The starting design is a nanobody that sits against a mostly helical patch of a DUF7674 domain-containing protein from Clostridia. The structures and outcomes below all come from computation, and none has been tested experimentally.

Target: MTSTKLNLKLIECFPEIKDVYYDETSWQDGDETGSHVVYADIFVPFIKEQITSKNEQKLSKVFNYIERLLELKDDYANEVVTLSVLESLLFDEDVDNSYFMKFAKLNTLKSIAEIIQNLEE

Starting nanobody: QVQLQESGGGLVQPGGSLRLSCAASGSTFRLLVMGWYRQVPGKERELVATIAGEGYVKFADSARGRFTISRGNAKNTVYLQMNNLKPEDTAVYYCWSIWRLRTLVNTWGQGTQVTVSS

Structure prediction before any mutation:
């Protein structure tokens, strides 16, 4: 799928980030801004905020969204989720990994295991 | 270092039950997630069930309603109760964990064979 479609899916699911999204993308390519940038710079900070505040309702919604993207089996969406979202969360020393993994569903946990395995190589 | 040892596999008729056990040893206080993968020869490993924290469990659709995952009293052992087994459940079952040393680490058991055959 395109960056535009993946970006619009994000703000449709999380309308509370629309203002930040438009502020950050208006000086770039708008809705066509690369999804690696959008997800890394906008979605990941939003997720970290929910982890820090222990907002379990939002975290459940976040990880349901991530799981749905992985279930699409779309190469671009999976690449963005894996490299820009999951790796950012896993390797941030300030993020409580044991806490957020409670919300991760099976395809997400499988992706996490693969990320960890690739680093061991 | 965490090490995992599976047991409880075997041969069972369709509709039967098996209980797999996984004993963790070493730095078990560092475990974040434990679970079970299964693998049919020539196919990719499939994540079947996981348990995290104080009982956060997840199941693959193929296992939902038939399998149960739980921890033992010492929290170093994880059980996979498999009911109403089908021939398509035949596989090598691997205990698996994510734990933290300096970084996140995967650990895998050696595997235990489950065969469902009429």

Numbering is sequential along each chain, not an antibody scheme. The binder's CDR1 rests on target S98 and M101, while CDR2 and framework residue L47 cover K102, K105, L106 and L109. CDR3 reaches target L90, N97, M101, A113, I116 and E120.

## Mutant 1: R100K

Binder R100, in CDR3, hydrogen-bonds to target N97. For R100K, the model expects binding to rise. Lysine keeps that bond, and binder L32 gains contact with N97. The slimmer side chain may let its neighbours settle closer, though the contacts explain little. This becomes the running best.

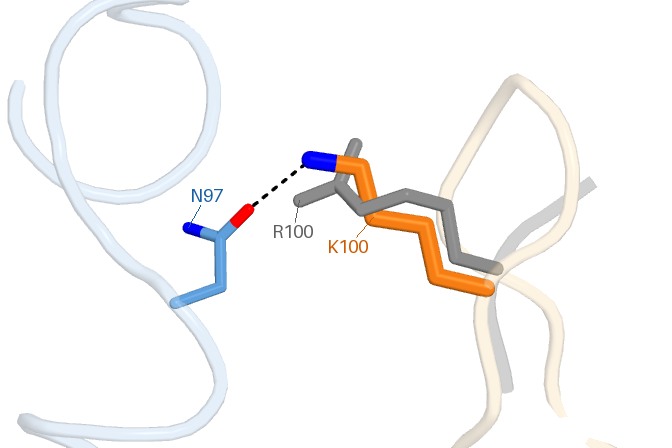
R100K beside target N97, with the old side chain gray, the new one orange and target residues blue. In every panel, a dashed line is a polar contact in that particular model; some don't hold up in repeat predictions, and the text doesn't count them.

## Mutant 2: V33Y and N106L

Binder V33, in CDR1, lies against target M101 and L109. Binder N106, in CDR3, touches target A113 and I116, hydrogen-bonds to the A113 backbone, and uses its own backbone to bond to E120. The pair leaves the binder much weaker in the prediction, with no reliable placement on the target. Tyrosine may be too bulky, or leucine may fit poorly, but neither is tested alone.

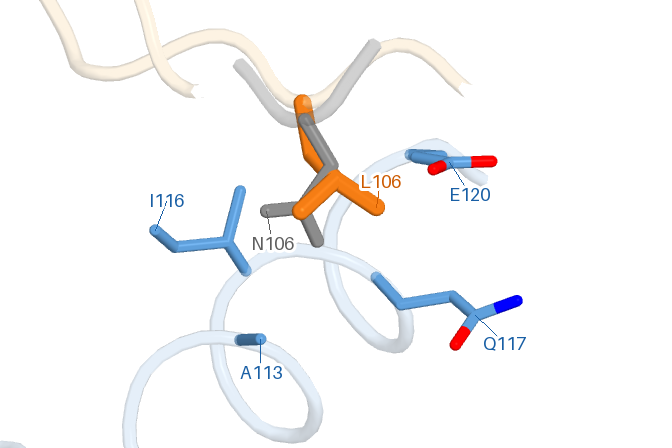
N106L with target A113, I116, Q117 and E120.

## Mutant 3: N106V

Here only binder N106 changes, at its site beside target A113, I116 and E120. The computed verdict on N106V is essentially unchanged binding. Valine loses both hydrogen bonds but touches A113, I116 and Q117, while binder I98 slips off I116. Compact nonpolar packing may offset the lost bonds. The running best keeps asparagine.

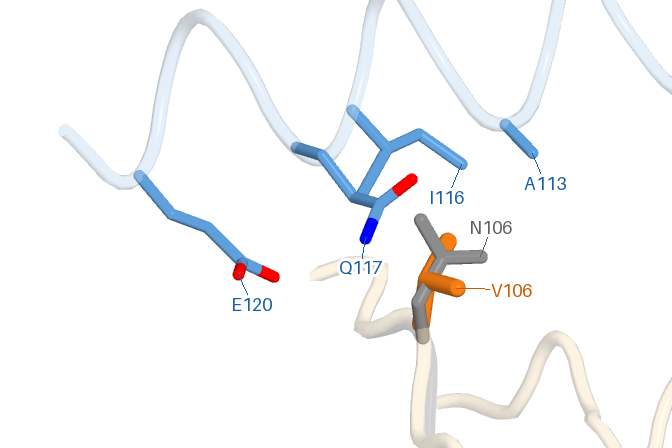
N106V with target A113, I116, Q117 and E120.

## Mutant 4: L32Y and K100D

Binder L32, in CDR1, contacts target N97, S98 and M101, and binder K100 bonds to N97. This variant's predicted affinity sinks far below the running best, and the model cannot settle on a complex. A large ring could crowd the patch, or a short acid could suit it poorly. The two effects cannot be separated.

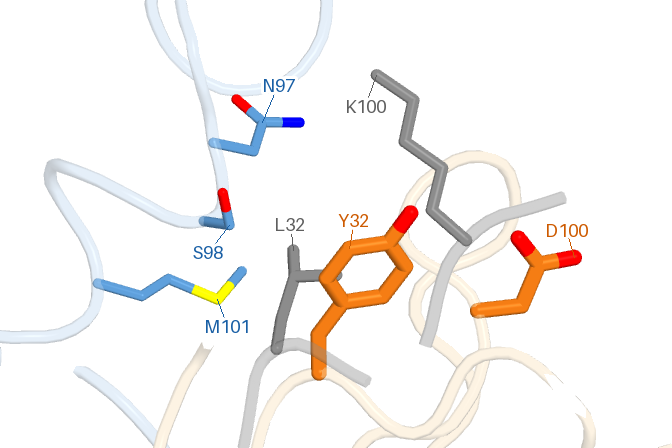
L32Y and K100D near target N97, S98 and M101.

## Mutant 5: N106H

Histidine replaces binder N106, which bonds to target A113 and E120. Incorporating N106H is expected to reduce affinity sharply, and no dependable pose emerges. Since asparagine and valine both fit, while histidine and the leucine-containing pair do not, space against this helix is probably limited.

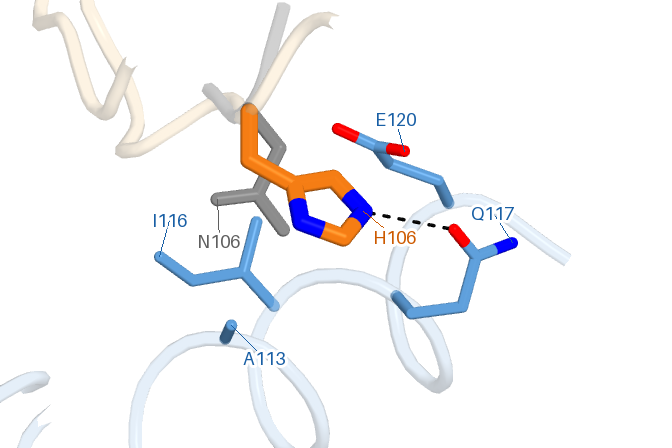
N106H with target A113, I116, Q117 and E120.

## Mutant 6: Y56T and K100I

Binder Y56, in CDR2, leans on target K102, and binder K100 bonds to N97. In the model, this pair roughly matches the running best. Both new residues only graze their old partners. Binder L32 loses N97, and V33 and I98 lose M101. Meanwhile, binder R30 bonds to target S98, E54 meets K102, and K58 bonds to the A104 backbone. Gains and losses may cancel, and neither substitution is kept.

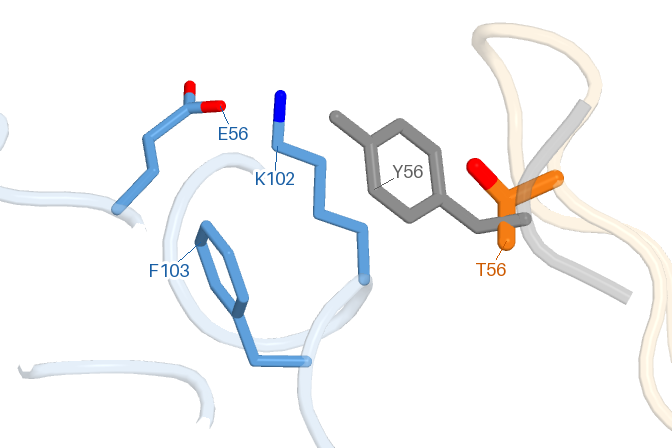
Y56T near target E56, K102 and F103.

## Mutant 7: K58D

Binder K58, in CDR2, lies along target K105 and L106. For K58D, the model expects binding to rise greatly. Aspartate keeps both contacts and hydrogen-bonds to the L106 backbone. Binder L47 gains target K110, while T50 loses L106.

A carboxylate can accept a bond from a backbone NH, which a lysine side chain cannot, and the swap removes a positive charge beside target K105. Those benefits apparently outweigh having target E67, another acid, close by. K58D joins R100K in the running best.

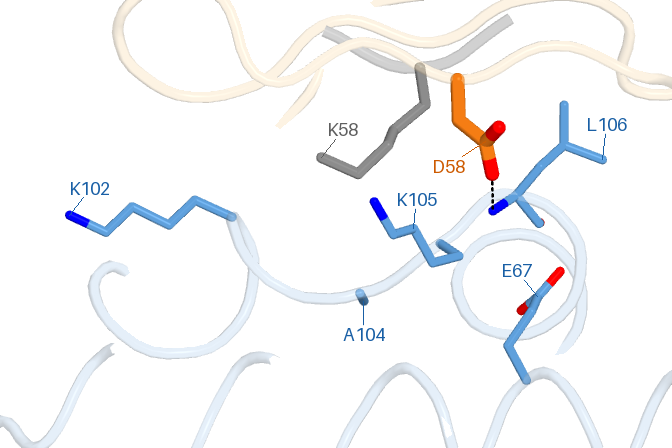
K58D among target E67, K102, A104, K105 and L106.

## Mutant 8: Y56A

This substitution removes the ring that binder Y56 rests on target K102. Y56A leaves the binder about equally good in the prediction. Alanine only brushes K102, and binder A52 loses its contact there too. As with the threonine mutant, the ring seems to contribute little. The running best is unchanged.

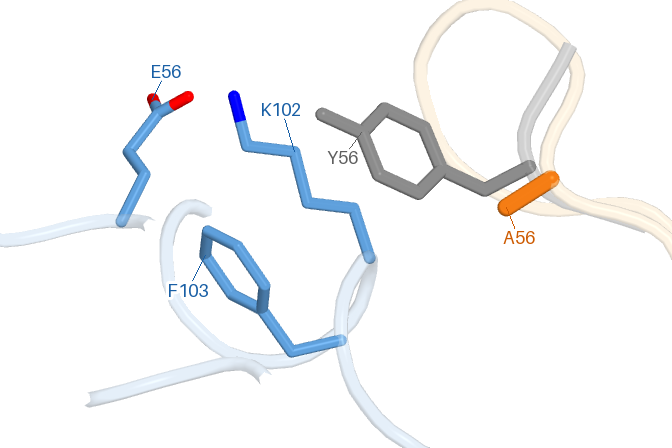
Y56A near target E56, K102 and F103.

## Mutant 9: V105R and N106V

In CDR3, binder V105 skims target I116 and E120, and N106 bonds to A113 and E120. The computed verdict on the pair is about the same binding. Arginine rests on E120 without a salt bridge. Valine touches A113, I116 and Q117 and keeps the backbone bond to E120. Binder I98 trades I116 for A113, and W108 loses Q117. This looks like an even exchange of contacts, and it is not carried forward.

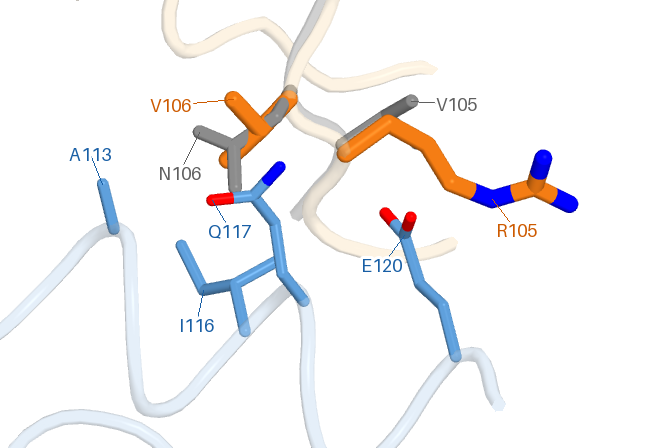
V105R and N106V with target A113, I116, Q117 and E120.

## Mutant 10: G53L and L104Q

Binder G53, in CDR2, has only a marginal contact with target K102. Binder L104, in CDR3, nestles against target N97, M101 and I116. The variant's modelled affinity falls far below the running best.

Leucine 53 finds no lasting partner, though binder E54 gains a salt bridge to K102. Glutamine bonds to N97 and the L90 backbone and keeps I116, but loses M101. A polar amide in this greasy spot is a plausible cause despite the new bonds, although G53L could also contribute.

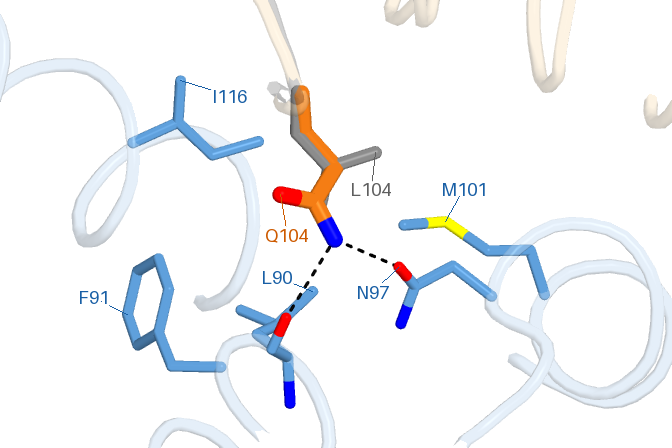
L104Q among target L90, F91, N97, M101 and I116.

## Mutant 11: K100T

Threonine replaces binder K100, the CDR3 partner of target N97. Incorporating K100T is not expected to alter affinity appreciably. The shorter residue makes no consistent target contact, so the bond to N97 appears dispensable, as the isoleucine mutant also suggests. Lysine stays.

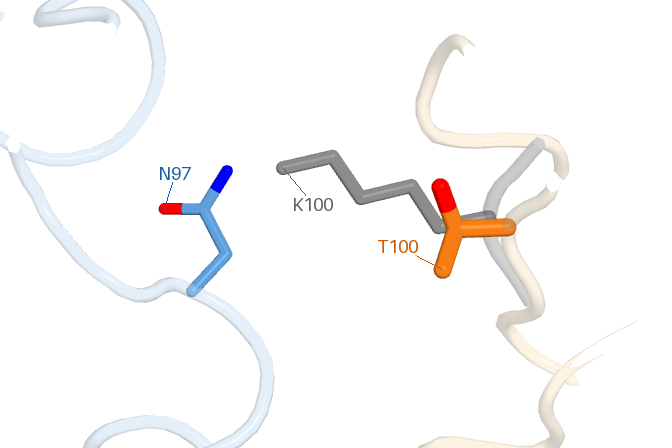
K100T near target N97.

## Mutant 12: A52N and G53T

In CDR2, binder A52 sits against target K102, which G53 hardly reaches. The pair is predicted to outperform the running best. Asparagine hydrogen-bonds to the K102 backbone, while threonine has no stable target contact. Binder E54 now packs against K102 and forms a salt bridge with it, and Y56 lets go.

That bridge also appears in the G53L mutant, so replacing glycine may reshape the loop. Neither substitution can take sole credit, and both enter the running best.

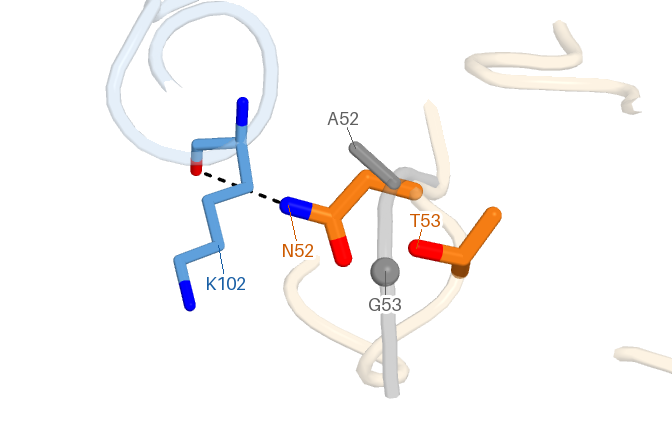
A52N and G53T beside target K102.

## Mutant 13: V105R and N106V

This pair returns on the updated running best, where binder V105 grazes target I116, and N106 touches A113 and I116 and bonds to the A113 backbone. The model expects binding to hold. Arginine only skims I116 and E120, and valine contacts A113, I116 and Q117. Binder I98 again trades I116 for A113, W108 loses Q117, and L47 loses L109. The reshuffle seems to bring no net benefit and is dropped.

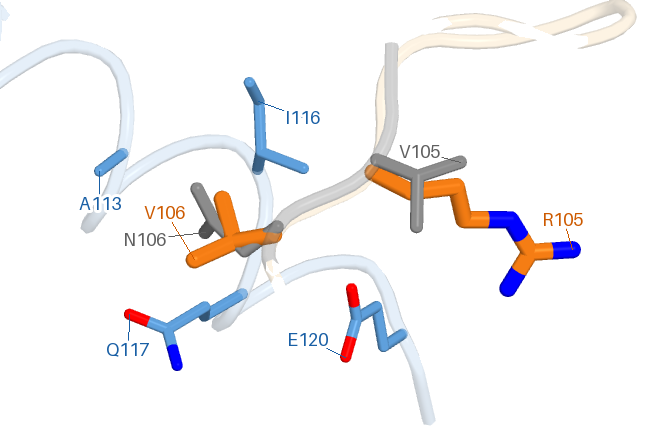
V105R and N106V with target A113, I116, Q117 and E120.

## Mutant 14: V57T and V105R

Binder V57, in CDR2, has no regular target partner, and V105 just reaches target I116. The substitutions leave predicted binding about as strong as before. Threonine stays clear of the target, and arginine brushes I116 and E120. Binder R30 gains a bond to S98, while I98 loses I116. Both positions seem peripheral, and neither change is kept.

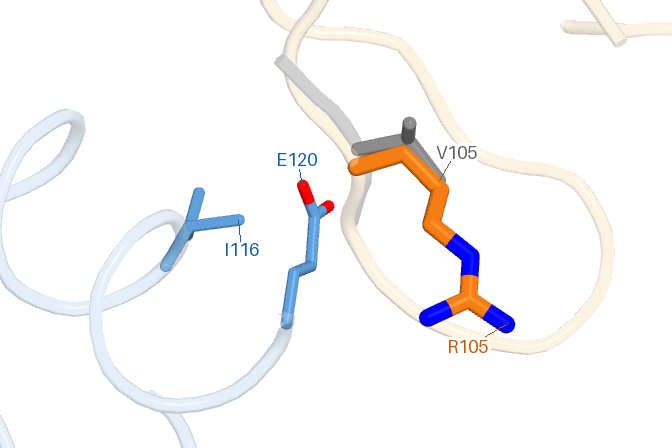
V105R near target I116 and E120.

## Mutant 15: I98T

Binder I98, in CDR3, rests on target I116. The computed verdict on I98T is reduced binding. Threonine touches M101 instead, and binder L32 and L104 both lose M101. Other mutants shed the contact between I98 and I116 at no apparent cost, so the likelier cause is a smaller, polar residue loosening the surrounding hydrophobic cluster. Isoleucine stays.

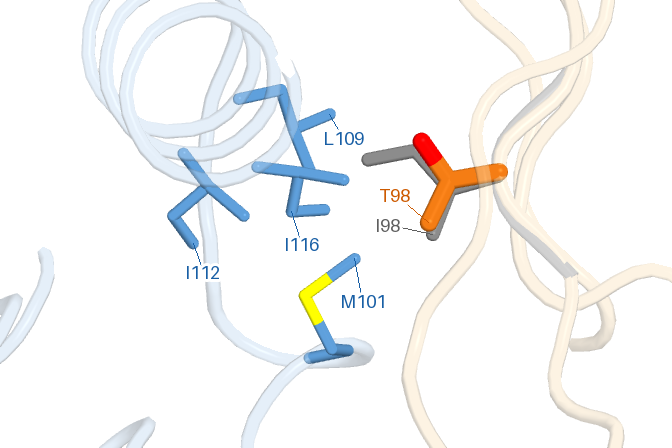
I98T among target M101, L109, I112 and I116.

## Mutant 16: R102G

Binder R102, in CDR3, makes no sustained contact with the target. The R102G variant's predicted affinity stays about level with the running best. Glycine makes no steady contact either, which suggests the position lies outside the interface. The substitution is not kept.

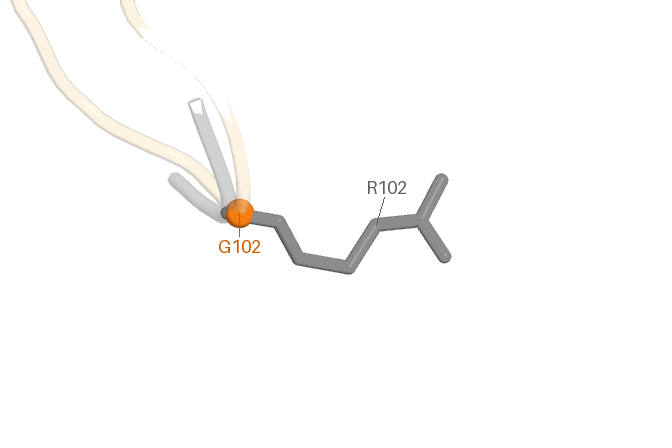
R102G, with no target residue close enough to be drawn.

## The design and its target

The best design overall is mutant 12, carrying A52N, G53T, K58D and R100K. It is predicted to bind far better than the start, with a confidently modelled interface.

Final nanobody: QVQLQESGGGLVQPGGSLRLSCAASGSTFRLLVMGWYRQVPGKERELVATINTEGYVDFADSARGRFTISRGNAKNTVYLQMNNLKPEDTAVYYCWSIWKLRTLVNTWGQGTQVTVSS

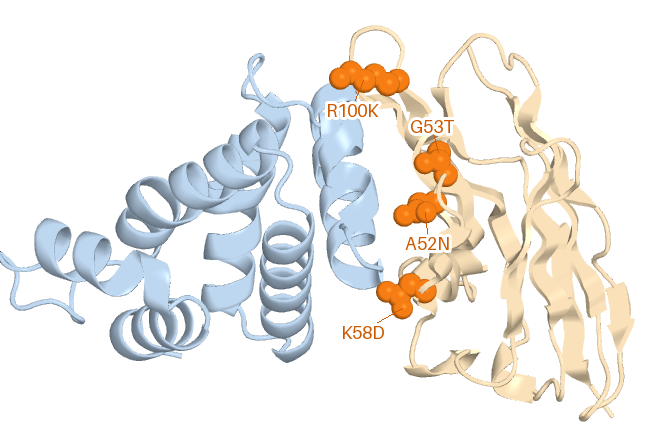
The final complex, with the target pale blue, the binder pale orange and the changed side chains as orange spheres.

The predictions favor nonpolar cover over target M101, L106, L109, A113 and I116, supplied by binder L32, V33, L47, W96, I98 and L104. Beside that patch, they favor short polar side chains that reach the target backbone: D58 to L106, the largest modelled gain, and N52 to K102. The latter comes together with T53 and a salt bridge from E54 to K102.

Binder position 106 appears to need something compact, such as asparagine or valine. At 100, lysine is favored over arginine, although its bond to N97 seems optional. Positions 56, 57, 102 and 105 tolerate the changes tried.

The predictions argue against lysine at 58, threonine at 98 and histidine at 106. Tyrosine at 32 or 33, leucine at 53 or 106, aspartate at 100 and glutamine at 104 are also suspect, though each appears only as half of an unfavorable pair.